A lone tryptophan sits in a loop of the binding site on the target, a bacterial DUF1801 domain-containing protein. The site is mostly loops, with some strand and helix, and mixes hydrophobic, polar and charged side chains.

The target sequence is: MSQRPPSPATREYFSSLPPNIRGKVLELRELVLEVGRRIEPIGGVEESLKWGEPSYCTIAGSPIRIGWKANRPDRYGLYFHCQTKLVETFRELFPHRLSFEGKRAILFEKDAIVPDKELRQCIEMAFTYHRIKKLPLLGRQVASLR

The starting binder, a 70-residue minibinder with two helices, is: SMVERIIARLVAEIRRLNRILENLQDEASDLPEKGGDPKKIKEVRKQIEETMARIHELIRQLDEELAKLQ

Computed backbone of the complex, before any changes:
């Protein structure tokens, strides 16, 4: 796995995180970069800071932000723009595997195992959003198999 | 090559529009919570739709150019 250092703009953000969360947030960052690198052959993943939060963009996608909030010290997560259909679709596809907040976030407890397969699909959907925006369930099918 | 130069232009323009789109989406998220003017909220959301449509068309053109390199 390639270890891409945080951009200068985001370096302070990661350094400022509590030690018990920093590793988890950085692991999430690596997953976002890995998925984005794999699915976006042109341009890769741009990392920047938006309103104090790391933001990750591909050429064909909607931004993903990574964050931790002091008012929820034991949780961290991925954030998406509420104007997209992303979180509402994720909630419909993965109601029992992922936890959500409103129309903006996938949240993880600091000590919980992250559902890798489901999360990768969410990241792929965000990073291809411009291509899939008009498809029912953003091109996925509910895995509510019998 | 000409194809490669077109690809570079398309990527640059898509990146520019993605930055604009992100700012618009942030604005659209903030306006309802600040009690923003309904006419302004509607206008920002229209700009989001127009920007997304433009990006989608540029991605289509990008894919056509990439196919020429195969």
């Amino acid at each position: 796995m390639s270890q891409r250092p945080p951009s200068p703009a985001t370096r302070e953000y990661f350094s400022s995180l509590p030690p018990n969360i920093r590793g988890k947030v950085l692991e999430l960052r690596e997953l976002v970069l890995e998925v984005g690198r794999r699915i976006e052959p042109i341009g890769g993943v741009e990392e920047s800071l938006k309103w104090g939060e790391p933001s990750y963009c591909t050429i064909a996608g909607s931004p993903i932000r990574i964050g931790w909030k002091a008012n929820r010290p034991d949780r961290y997560g991925l954030y998406f723009h509420c104007q997209t259909k992303l979180v509402e679709t994720f909630r419909e596809l993965f109601p029992h595997r992922l936890s959500f907040e409103g129309k903006r976030a996938i949240l993880f407890e600091k000590d919980a195992i992250v559902p890798d397969k489901e999360l990768r699909q969410c990241i792929e959907m965000a990073f291809t959003y411009h291509r899939i925006k008009k498809l029912p369930l953003l091109g996925r099918q509910v895995a509510s198999l019998r | 090559s000409m194809v490669e130069r077109i690809i570079a232009r398309l990527v640059a323009e898509i990146r520019r529009l993605n930055r604009i789109l992100e700012n618009l989406q942030d604005e659209a998220s903030d306006l309802p919570e600040k009690g923003g003017d309904p006419k302004k909220i509607k206008e920002v959301r229209k700009q989001i739709e127009e920007t997304m449509a433009r990006i989608h068309e540029l991605i289509r053109q990008l894919d056509e150019e990439l196919a020429k390199l195969q």

All structures and changes in binding described here are computed rather than measured. Each design adds substitutions to the parent, the best sequence so far.

## Design 1

Does the binder attach better after I14F+R45F+I55F? No, it is predicted to attach far less well, and no reliable pose emerges. In the parent, binder I14 rests on target I59 and binder I55 on target H130, while R45 has no steady partner. The rings may crowd these contacts, but no single substitution can be blamed.

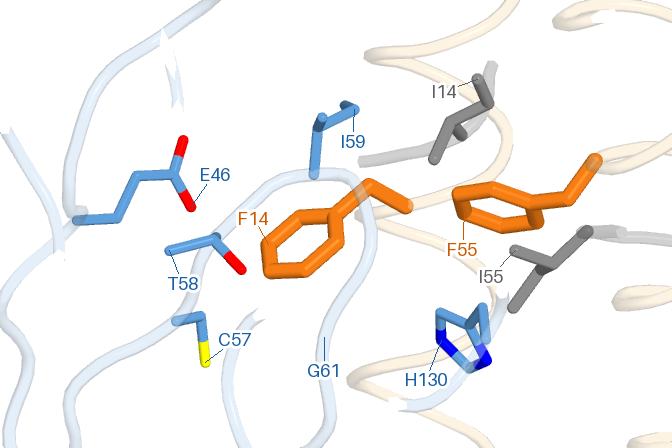
I55F and I14F laid onto the parent's pose near target I59 and H130, with old side chains gray, new ones orange and target residues blue. Only one of the repeated predictions is pictured each time, with dashes for its possible hydrogen bonds; the text counts only contacts that most of the models share.

## Design 2

Would I59E+D63W+L66F leave binding unaffected? No, predicted binding drops steeply, and the binder cannot be placed with confidence. The parent's I59 packs against target A60, H130 and R131, its D63 pairs with target R131, and its L66 touches target I42. Putting a charge in a packed position while removing a salt bridge is a plausible cause.

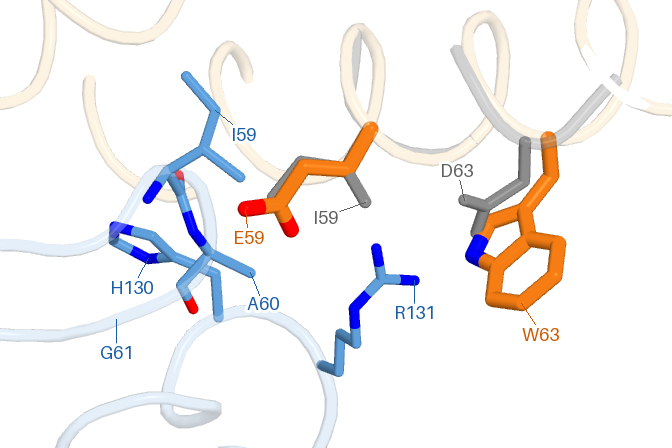
I59E and D63W laid onto the parent's pose near target A60, H130 and R131.

## Design 3

Is I55H favourable or unfavourable? Neither; it looks neutral in the prediction, and the parent stays. The histidine still packs against target H130 and adds a hydrogen bond to the backbone of target I59. Binder N18 loses its bond to H130, however, so gains and losses may cancel.

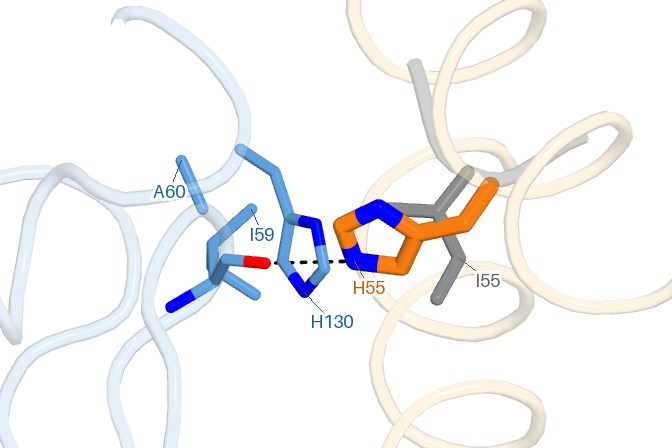
I55H beside target I59, A60 and H130.

## Design 4

Is there any binding penalty from L21H+E22R? Yes, a penalty is predicted. Binder position 21 only grazes target H130 either way. Binder E22 bonds to target S55 and pairs with R65, whereas arginine only packs against target C57 and P63. A positive charge may be unwelcome near target K50 and R65, though E22R is not tested alone.

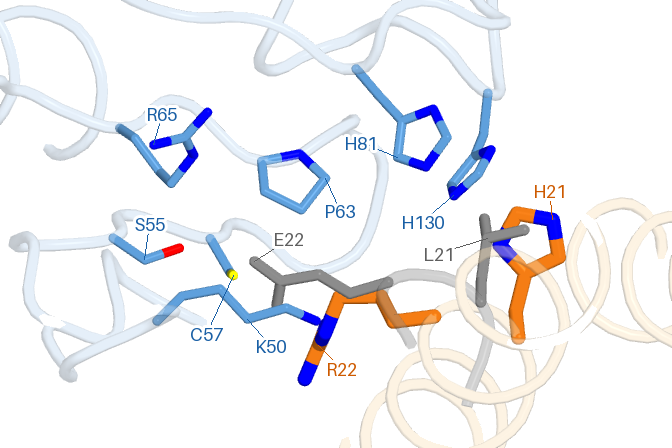
E22R and L21H with target K50, P63, R65 and H130.

## Design 5

Does I14W help the binder attach? No, modelled attachment is much weaker. Isoleucine simply packs against target I59, while tryptophan also reaches target C57 and bonds to the I59 backbone. But the pose shifts, and binder R15 and N18 lose their hydrogen bonds to the target. The large ring seems to make room at its neighbours' expense.

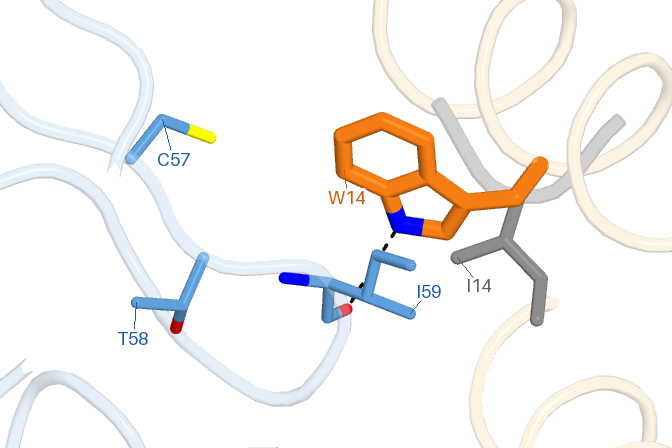
I14W against target C57, T58 and I59.

## Design 6

Is it true that V11L+N18I leaves binding unchanged? No, computed binding falls sharply, with no dependable pose. In the parent, V11 hardly meets target I42 and I59, but N18 hydrogen-bonds to target H130 and the I59 backbone. Isoleucine's side chain cannot make those bonds, which makes N18I the likelier culprit.

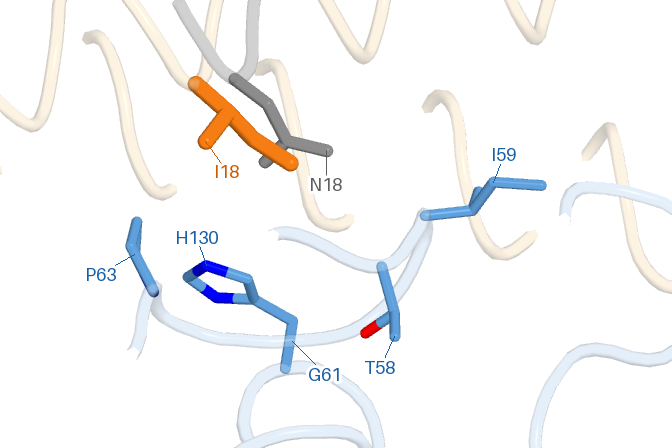
N18I among target T58, I59, G61 and H130.

## Design 7

Does N23Y work for or against binding? Neither, according to the prediction. Binder N23 only brushes target K50, and tyrosine finds no lasting contact, so little seems to be at stake. The starting binder remains the parent.

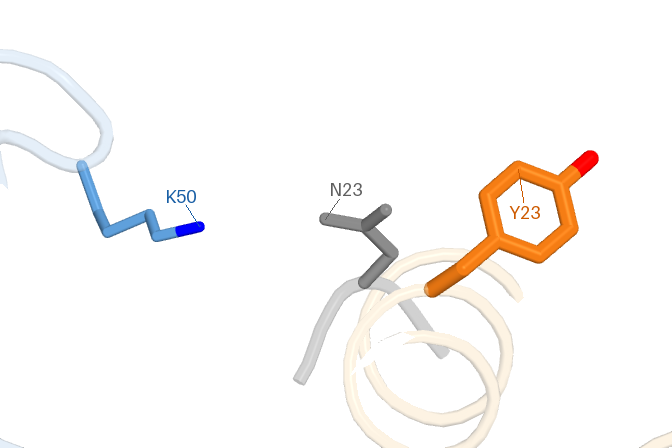
N23Y near target K50.

## Design 8

Does M52E carry a penalty? None; it brings a large predicted bonus and becomes the parent. Methionine, on binder helix 2, lies against target Y129 and K133. Glutamate keeps the K133 packing and adds a salt bridge to it, and this charge pairing probably drives the gain. Contacts on helix 1 also rearrange, with binder E22 switching from target R65 to K50.

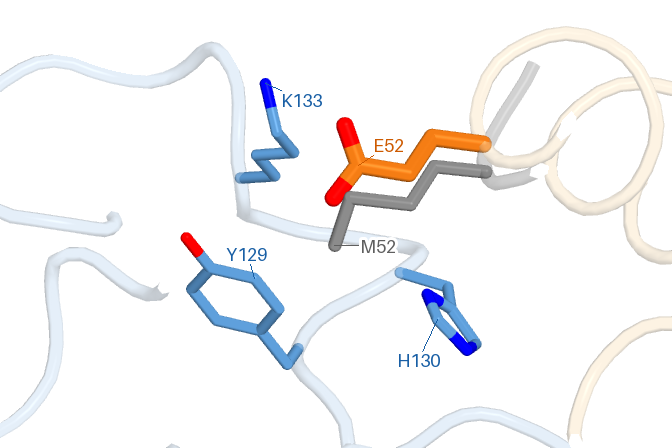
M52E beside target Y129, H130 and K133.

## Design 9

Does the binder hold on better with I55K? No, it is expected to hold less well. Lysine keeps the packing against target H130 and adds hydrogen bonds to it and to the target G61 backbone. Binder N18 loses its bond to H130, but that also happens with the harmless I55H. The cost may instead come from confining a positive charge in a packed spot.

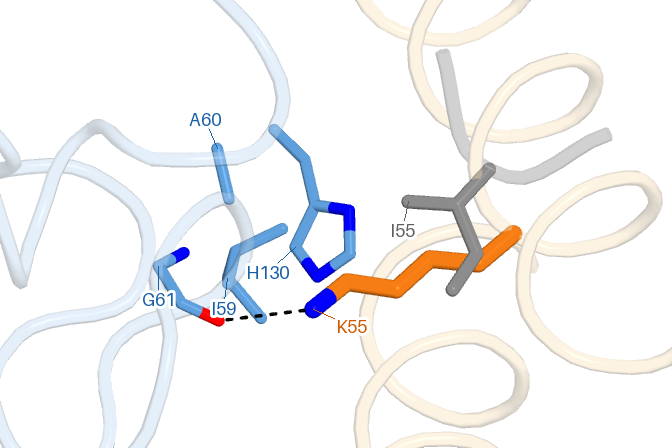
I55K among target I59, A60, G61 and H130.

## Design 10

Would binding be the same after Q25S+E52D? No, it is predicted to drop. Serine at binder position 25 keeps contact with target H81 but loses Q83. Aspartate at 52 still pairs with target K133 and bonds to H130, while binder N18 loses its own H130 bond. Both side chains are shorter, and either could be responsible.

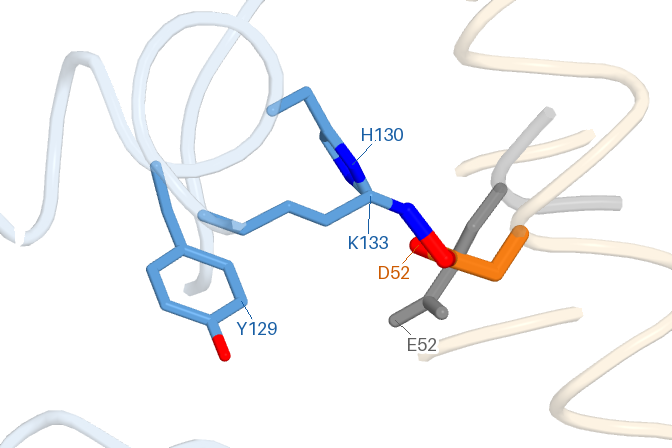
E52D beside target Y129, H130 and K133.

## Design 11

Is E22W good or bad for binding? Neither; the computed result is about the same, and E22 stays. The binder trades a salt bridge with target K50 for packing against target C57 and P63. Position 22 apparently need not be acidic, which suggests that any harm from arginine there comes from its positive charge.

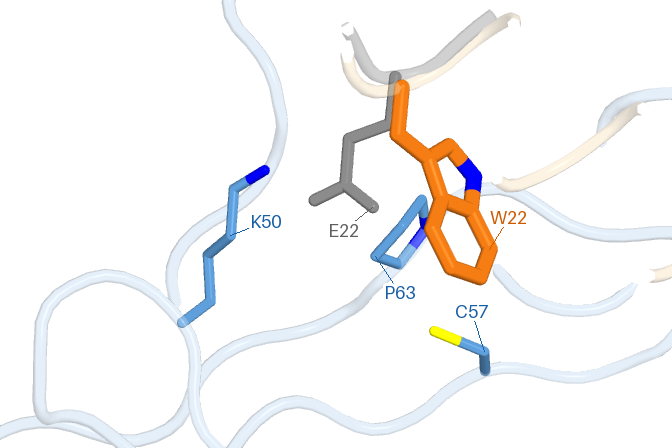
E22W with target K50, C57 and P63.

## Design 12

Is there any cost to H56W? None is predicted, and no bonus either, so it is not kept. Both histidine and tryptophan at this helix 2 position merely skim target H130, and the extra bulk finds nothing more to pack against.

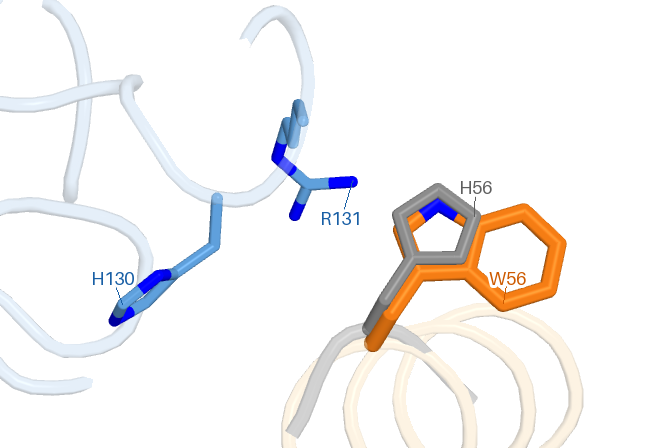
H56W near target H130 and R131.

## Design 13

Does H56D+I59L+L66F make the binder attach better? Yes, modelled attachment improves, and all three pass into the parent. Binder D56 forms a salt bridge with target K133, which histidine did not. Binder L59 keeps target A60 and H130 but lets go of R131, and F66 stays on target I42, now joined by binder L62. The charge pair is an appealing explanation, but the credit cannot be divided.

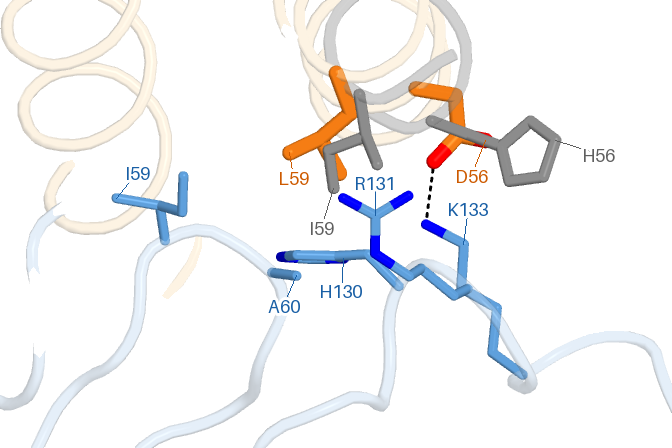
I59L and H56D with target A60, H130, R131 and K133.

## Design 14

Is binding indifferent to N18H+Q25Y+A28L? No, it drops heavily in the prediction. At binder position 18, histidine keeps the bond to the target I59 backbone but loses the one to H130. Binder Y25 adds target T84 to its contacts with H81 and Q83, and L28 meets Q83 as alanine did. Binder E22 also parts from target K50. These modest changes do not clearly explain so large a fall.

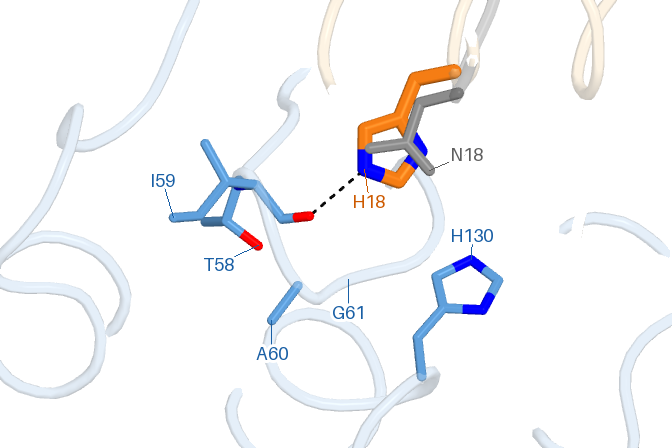
N18H among target T58, I59, A60 and H130.

## Design 15

Is R16I+F66I+A67K favourable or unfavourable? Neither; it is modelled as neutral and is not carried forward. Binder positions 16 and 67 have no stable target contact before or after. Isoleucine at 66 still covers target I42, which seems sufficient even though binder L62 slips off that residue.

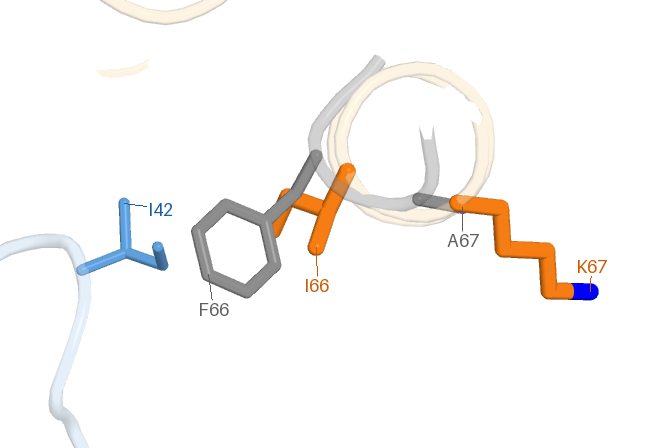
F66I and A67K with target I42.

## Design 16

Is there a penalty for P32E+L62I? None; predicted binding improves, and both are kept. Binder P32 has no steady partner, whereas glutamate hydrogen-bonds to target Q83 and may suit helix 1 better than proline. Isoleucine at 62 packs against target I42 as leucine did. Either substitution, or both, could supply the gain.

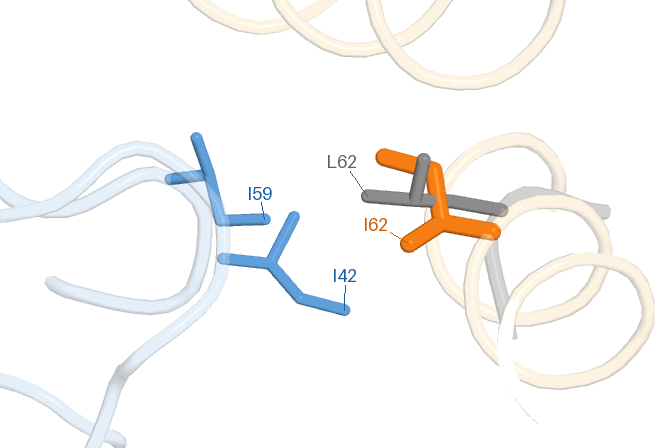
L62I near target I42 and I59.

## What the target wants

Design 16 is the best overall and is predicted to bind far better than the start. It carries P32E+M52E+H56D+I59L+L62I+L66F.

Its sequence is: SMVERIIARLVAEIRRLNRILENLQDEASDLEEKGGDPKKIKEVRKQIEETEARIDELLRQIDEEFAKLQ

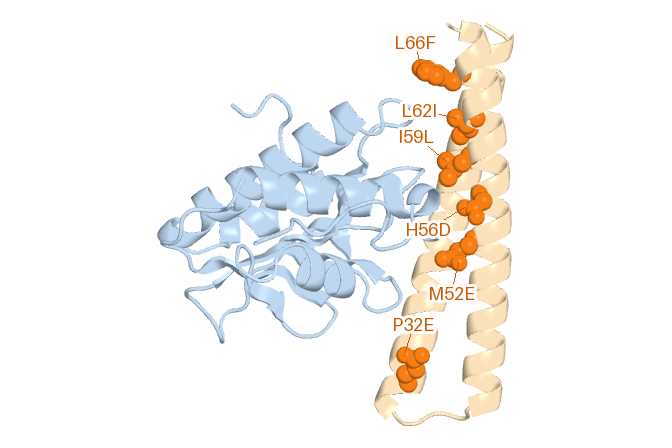
The final complex, with the target pale blue, the binder pale orange and side chains that differ from the start as orange spheres.

The predictions favor acidic binder residues facing the target's positive charges. The clearest case is glutamate at 52 against target K133. In the final model, binder D56 shares that lysine, while binder D63 pairs with target R131, E22 and D26 with target K50, and E33 with target R104.

They also favor moderately sized hydrophobic side chains at binder positions 14, 55 and 59, against target I59, A60 and H130, although histidine is tolerated at 55. Hydrophobic residues at 62 and 66 cover target I42. Around this packing, the best designs keep binder N18 bonded to target H130 and the I59 backbone, R15 paired with target E46, and Q25 against target H81 and Q83.

The predictions argue against tryptophan at binder position 14 and lysine at 55. Less certainly, because these come with other substitutions, they also argue against replacing N18, putting arginine at 22 or a charge at 59, and shortening 25 and 52 together. Larger rings at peripheral positions 23 and 56 bring no predicted benefit.